Biochemist: The target is the S1 motif domain of polyribonucleotide nucleotidyltransferase from Chromohalobacter salexigens.

Its sequence is: GKLYRGTVARITDFGAFVTFMPGTDGLVHISQIVPERVNDVRDYLSEGQEVIVKVLDIDNRNRVKLSIK

The starting minibinder is: MSDEDIIRFVEHIIFHFFPKDRDGDELAETVLAGGSAERFLRRFLRKGIITMEEDKLRKFVRLLKDYFRAILRRRAAQ

Backbone model:
Amino acid sequence: GKLYRGTVARITDFGAFVTFMPGTDGLVHISQIVPERVNDVRDYLSEGQEVIVKVLDIDNRNRVKLSIK
Amino acid sequence: MSDEDIIRFVEHIIFHFFPKDRDGDELAETVLAGGSAERFLRRFLRKGIITMEEDKLRKFVRLLKDYFRAILRRRAAQ
Repeated sequence: GKLYRGTVARITDFGAFVTFMPGTDGLVHISQIVPERVNDVRDYLSEGQEVIVKVLDIDNRNRVKLSIK
Repeated sequence: MSDEDIIRFVEHIIFHFFPKDRDGDELAETVLAGGSAERFLRRFLRKGIITMEEDKLRKFVRLLKDYFRAILRRRAAQ
């Protein structure tokens, strides 16, 4: 997928939601933040942080998988 | 966290973990019917259909309870 500049909208125990287009966000799963194991998303990401994300998958329900790696 | 955020998070987490949409839909149906999310998820873990660490499973079960309440609130507002 293409690379987008996005903003971290919300951090959860499972990863971070990133807004990468107006009205559109996706999930960067905790496994997709850095190559090594991440125990706490907040050690790497903060709400409001700008990140570059790659779209890994979009389904027909507009659910979006993102990666920061 | 708002009800809309909870619903979005759960739907995306389901998308991440469930290869088949119908299995994720069955989980959502089970939760909305008052059934045990933990039993459902542990069955799928045993079958190898999904993978999830124990700590994440417990957190997801709690999040699914929030999801149920959020959906009920949304339906009541419609």

Structural biologist: Every structure and binding outcome here is a computed prediction, with nothing measured in an assay.

Biochemist: Binder F9, in helix 1, packs against target R10, T12 and F17, and binder K56, in helix 4, against target F14. Will F9L with K56I let the modelled binder engage the target more strongly?

Structural biologist: No, less strongly, by prediction. The variant has no reliable pose, so its new contacts are unknown, and I cannot assign the loss to either substitution.

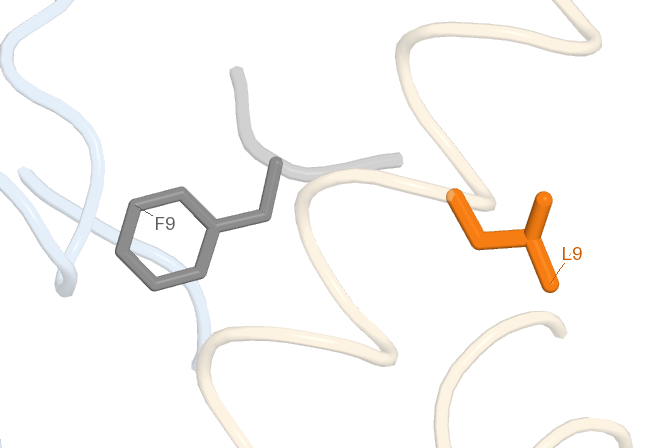
F9L, with the old binder overlaid on the new pose; close-ups show old side chains in gray, new ones in orange and any target residues in blue. Dashes in these pictures mark polar contacts in a single prediction; only those that persist from model to model count as bonds in the text.

Biochemist: In helix 1, binder R8 forms a salt bridge with target D25. Binder H12 lies against target F17, G26, L27 and R63 and hydrogen-bonds to the backbone of target V64. Does predicted binding get worse or better with R8L and H12I?

Structural biologist: Worse, most likely. No dependable pose emerges. Hydrocarbon side chains can supply neither the salt bridge nor that hydrogen bond, and either loss could matter.

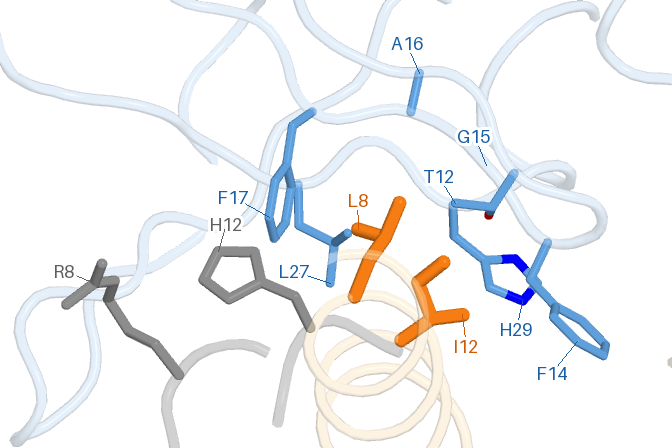
R8L and H12I, with the old binder overlaid on the new pose, near target residues including F14, F17 and L27.

Biochemist: Binder M1, at the chain's start, grazes target R10, and binder L63, in helix 4, just reaches target F14. Suppose M1L and L63E are introduced. What happens to binding?

Structural biologist: It is predicted to weaken, and the binder's placement becomes uncertain. A carboxylate beside the hydrophobic ring of target F14 may be costly, though M1L could contribute too.

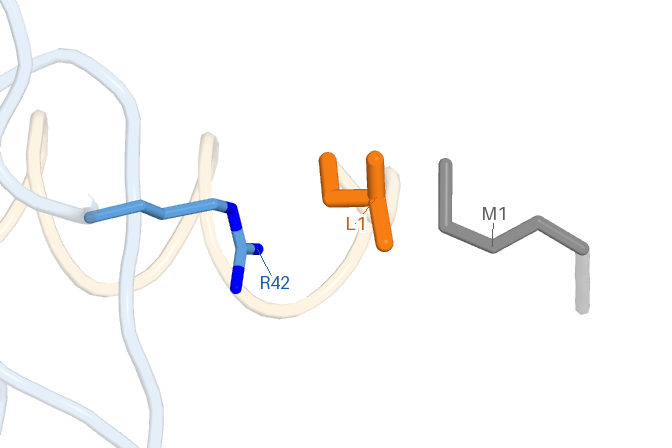
M1L and target R42, with the old binder superimposed on the new pose.

Biochemist: Binder I13, in helix 1, contacts target F14, while binder F9 covers target R10, T12 and F17. Does binding survive F9Y and I13T intact?

Structural biologist: No, it weakens in the prediction, leaving no trustworthy contacts. Both substitutions bring a hydroxyl to a largely hydrophobic patch, where burying it may be unfavorable.

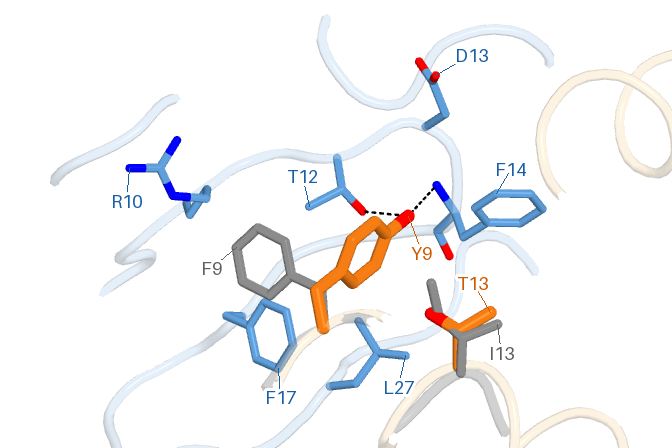
F9Y and I13T among target R10, T12, D13, F14, F17 and L27.

Biochemist: Will I13L alone, changing that same contact with target F14, let the binder engage more strongly?

Structural biologist: No, it is expected to engage less strongly, with no settled pose. Leucine is similarly hydrophobic but branches differently, so the fit among the present neighbors may be at issue.

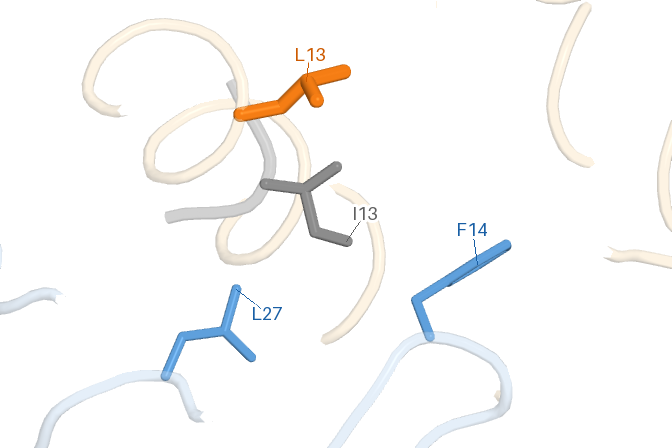
I13L beside target F14 and L27.

Biochemist: Binder K56 rests on target F14. Is modelled binding worse or better with K56I alone?

Structural biologist: Worse, most likely. Isoleucine removes a positive charge and shortens the side chain, but without a credible pose, the contacts offer no explanation.

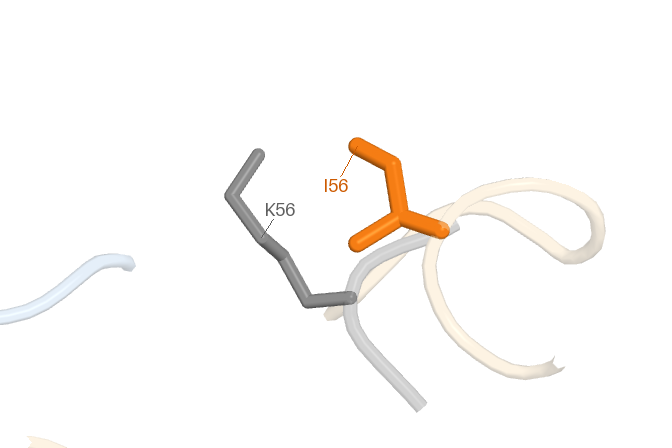
K56I, with the old binder laid over the new pose.

Biochemist: Binder R8 pairs with target D25. Binder D21, in helix 2, pairs with target R63 but sits near the like charge of target D59. Suppose R8F and D21P go in. What happens?

Structural biologist: Computed binding weakens, and no clear arrangement emerges. Both salt-bridging side chains are gone, and proline may disturb helix 2. These effects cannot be separated here.

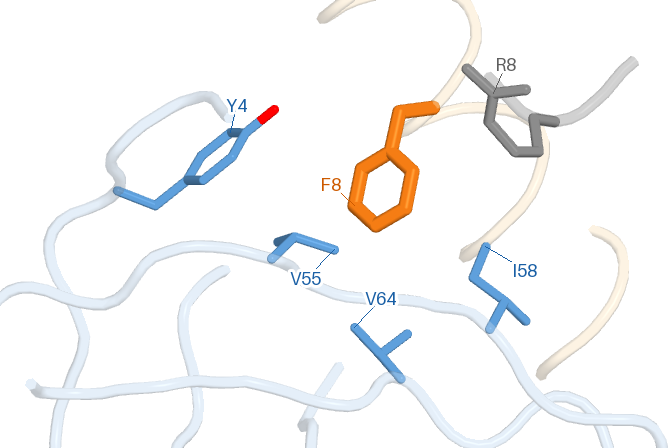
R8F with target Y4, V55, I58 and V64, the old binder overlaid on the new pose.

Biochemist: The binder's own F17, in helix 1, leans on target F14. Does binding survive F17Y intact?

Structural biologist: Yes, and it is predicted to improve greatly, making this variant the current lead. Binder Y17 keeps the contact with target F14, and now both packs against and hydrogen-bonds to target H29. Elsewhere, binder R8 gains packing with target F17, binder K56 reaches target I30, and binder F15 adds a backbone hydrogen bond to target K65. The new hydroxyl probably helps fix helix 1 in place by finding a polar partner while the ring goes on packing.

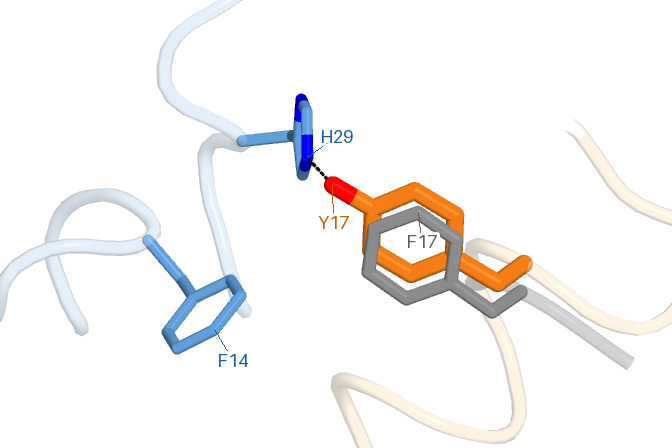
F17Y with target F14 and H29.

Biochemist: In helix 2 of the current lead, D21 touches target R61 and pairs with target R63, still near target D59. Binder D25 pairs with target R61. Will D21S with D25P strengthen engagement?

Structural biologist: No, predicted engagement is far weaker, with no reliable pose. Any relief from repulsion by target D59 seems outweighed by losing the acids that face the arginines, by proline straining the helix, or both.

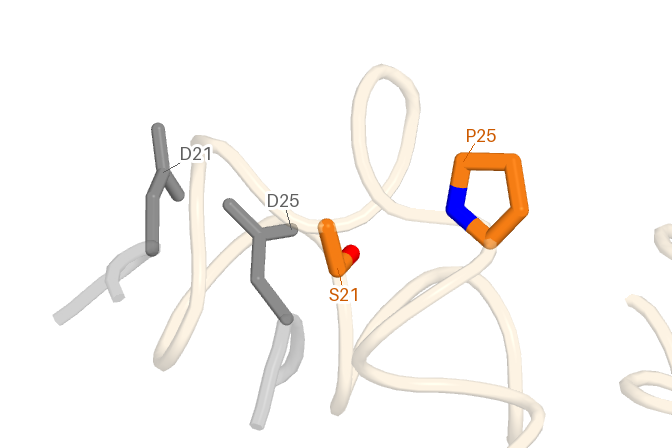
D21S and D25P, with the old binder superimposed on the new pose.

Biochemist: Binder F9 sits on target R10, T12 and F17, and binder F60, in helix 4, on target F14. Does computed binding get worse or better with F9R and F60G?

Structural biologist: Far worse, most likely, and the binder has no definite position. Arginine could be repelled by target R10, while glycine removes an aromatic contact and may loosen the helix.

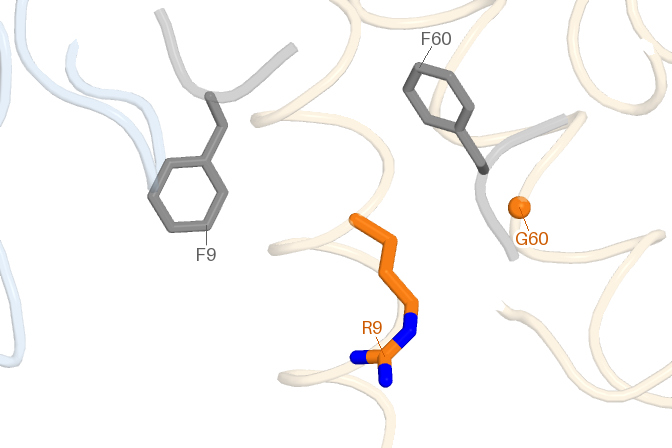
F9R and F60G, with the old binder overlaid on the new pose.

Biochemist: Suppose the current lead takes F9L and I13L together, altering the contacts of binder F9 with target R10, T12 and F17 and of binder I13 with target F14. What happens to binding?

Structural biologist: It is expected to improve, and both substitutions join F17Y in the current lead. Binder L9 keeps target T12 and F17 and exchanges R10 for L27, while binder L13 stays on target F14. Packing is lost between binder H12 and target V64, and between binder Y17 and target F14. Each leucine appears in a losing variant of the starting design, so their fit probably depends on each other or on binder Y17.

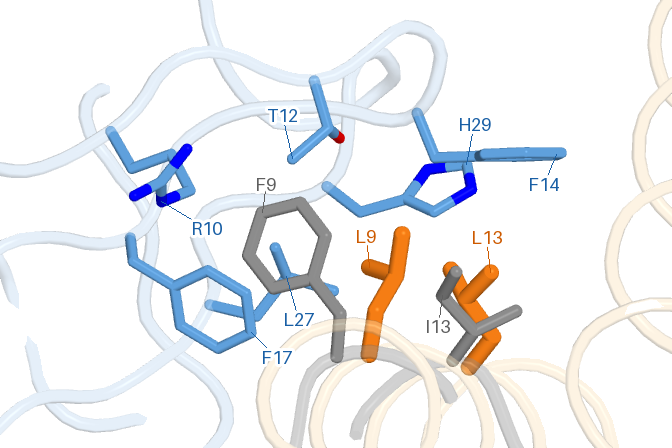
F9L and I13L among target R10, T12, F14, F17, L27 and H29.

Biochemist: Binder K56 now touches both target F14 and I30. Does binding survive K56I intact in this setting?

Structural biologist: No, it weakens sharply in the prediction, leaving no pose to interpret. This sequence may depend on the lysine's reach or its charge.

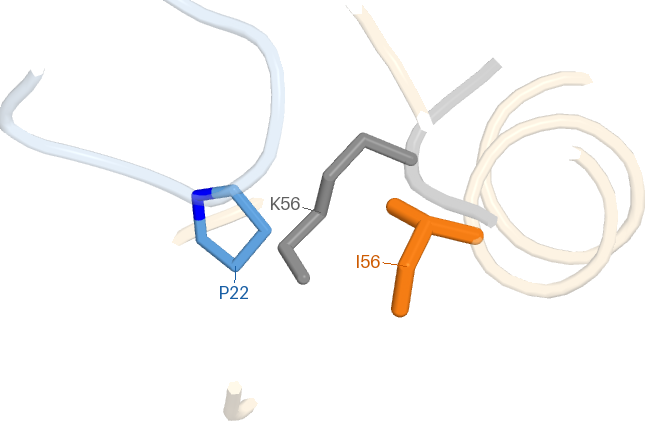
K56I and target P22, with the old binder laid over the new pose.

Biochemist: Binder E11, in helix 1, has a backbone hydrogen bond with target R63. Will E11N let the binder engage more strongly?

Structural biologist: No, much less strongly, as modelled, and its placement is unresolved. A backbone contact does not readily explain that. Asparagine favors helices less than glutamate does and also removes a negative charge near target R63, so either might contribute.

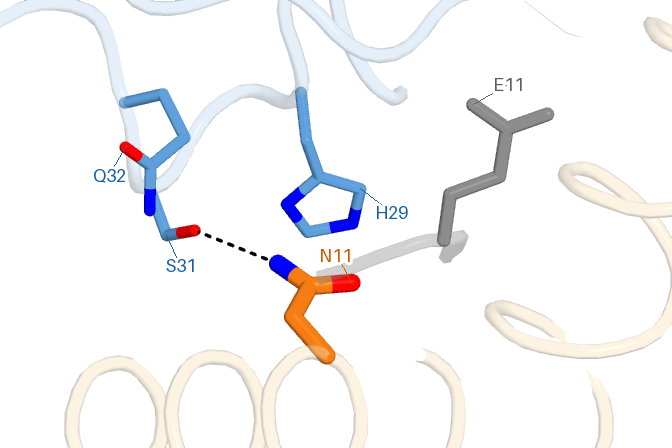
E11N with target H29, S31 and Q32, the old binder overlaid on the new pose.

Biochemist: Further along helix 1, binder F15 lies across target D57, D59, R63, V64 and K65, with a backbone hydrogen bond to K65. Binder H16 packs against and hydrogen-bonds to target H29. Is predicted binding worse or better with F15R and H16S?

Structural biologist: Far worse, most likely. Binder R15 makes salt bridges with target D57 and D59 and keeps the backbone bond, but its packing shrinks to target D59 and K65. Binder S16 touches target H29 without a hydrogen bond. Binder E11 and D21 lose their bonds to target R63, although D21 also escapes the nearby charge of target D59. New salt bridges apparently cannot make up for the lost packing and polar contacts.

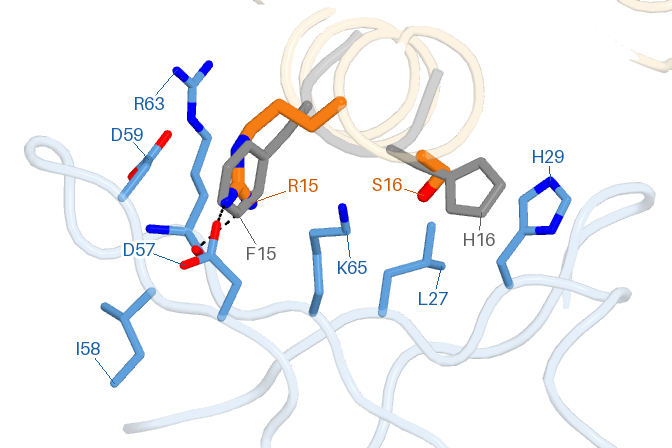
F15R and H16S with target residues including H29, D57, D59, R63 and K65.

Biochemist: Binder H16 has that hold on target H29, and binder K59, in helix 4, lies against target D13 and F14. Suppose H16T and K59T are introduced. What happens?

Structural biologist: Binding is predicted to weaken greatly, with no dependable pose. Threonine may be too short to replace either contact, and its branching suits helices poorly. Either substitution could be responsible.

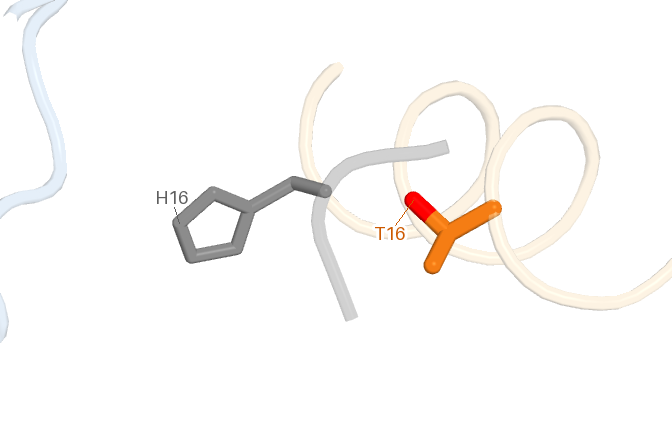
H16T, with the old binder superimposed on the new pose.

Biochemist: Binder K56 contacts target F14 and I30, whereas binder F68, also in helix 4, has no consistent target contact. Does binding survive K56I with F68R intact?

Structural biologist: Yes, and computed binding improves, so both enter the current lead. Binder I56 touches only target F14, and binder R68 has no steady partner on the target. Binder L9 gains target F14, and binder D21 gains packing and a salt bridge with target R61. Since K56I alone does far worse on the same lead, F68R makes the difference alongside it. Direct contacts do not explain why. Perhaps arginine restores the lost positive charge or changes how the binder's helices settle.

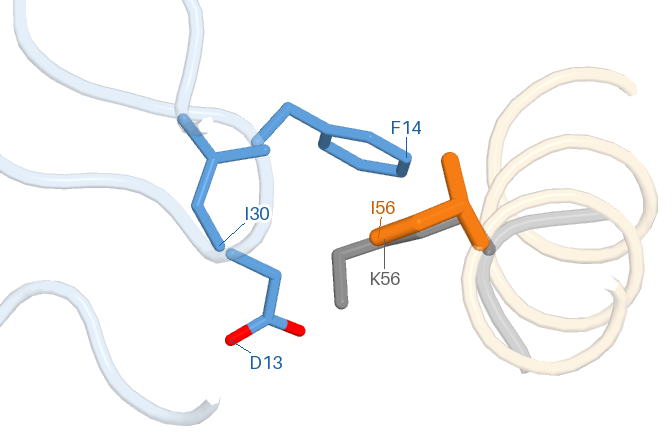
K56I with target D13, F14 and I30.

Biochemist: Binder Y17 packs against target H29 and hydrogen-bonds to it. Will Y17I let the binder engage more strongly?

Structural biologist: No, far less strongly, by prediction. Binder I17 makes no lasting target contact. Binder L9 loses target L27, and binder D21 loses target R61. Binder E53, in a loop, gains packing with target R37, but binder R8 comes near the like charge of target R10. Isoleucine has neither tyrosine's reach nor its hydroxyl, which probably costs the link to target H29.

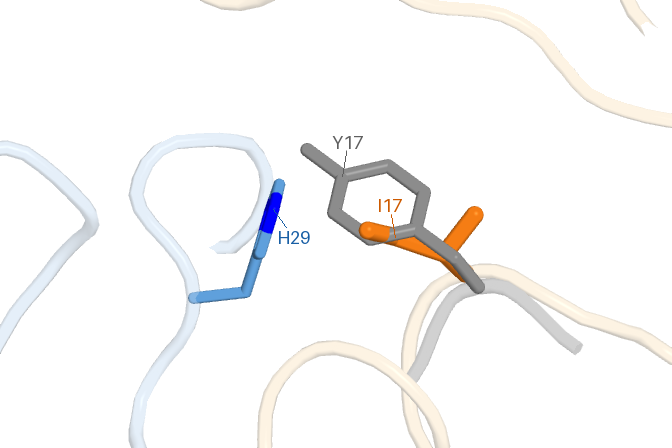
Y17I with target H29.

Biochemist: Which design ranks best overall?

Structural biologist: The one carrying F9L, I13L, F17Y, K56I and F68R, which is predicted to bind far better than the start and has a confidently modelled interface.

Its sequence is: MSDEDIIRLVEHLIFHYFPKDRDGDELAETVLAGGSAERFLRRFLRKGIITMEEDILRKFVRLLKDYRRAILRRRAAQ

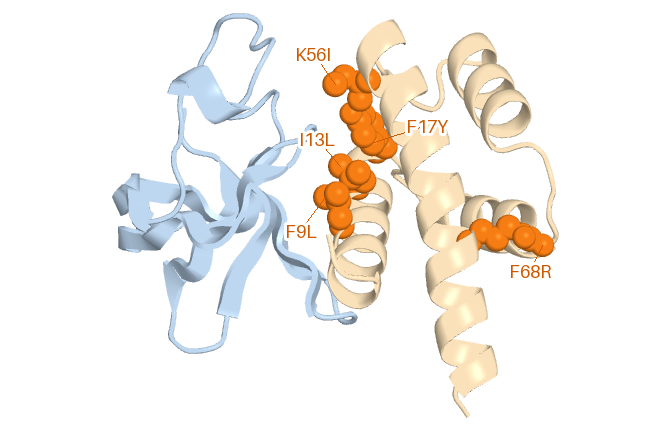
The whole final complex, with the target in pale blue, the binder in pale orange and side chains that differ from the start as orange spheres.

Biochemist: What does this target want from a binder?

Structural biologist: The predictions favor an interface carried mainly by helix 1. The clearest preference is tyrosine at binder position 17, joining binder H16 in hydrogen-bonding to target H29. Binder L9 and L13, favored as a pair alongside Y17, cover the hydrophobic patch of target F14, F17 and L27. Binder H12 and F15 lay their rings on the target's strands, while I56, K59, F60 and L63 of helix 4 gather around target F14. Isoleucine at 56 is favored only together with binder R68.

Around that center, the modelled charges are complementary: binder D5 meets target R10, binder R8 meets target D25, binder D21 and D25 face target R61 and R63, and binder E53 and D55 meet target R37.

The predictions disfavor isoleucine at binder position 17 and asparagine at 11. With less certainty, because the substitutions come in pairs, they also disfavor polar or charged groups at 9, 13 and 63, removing the rings at 12, 15, 16 and 60, and replacing helix 2's acids with proline. Even a conservative substitution needs judging in the sequence that will carry it.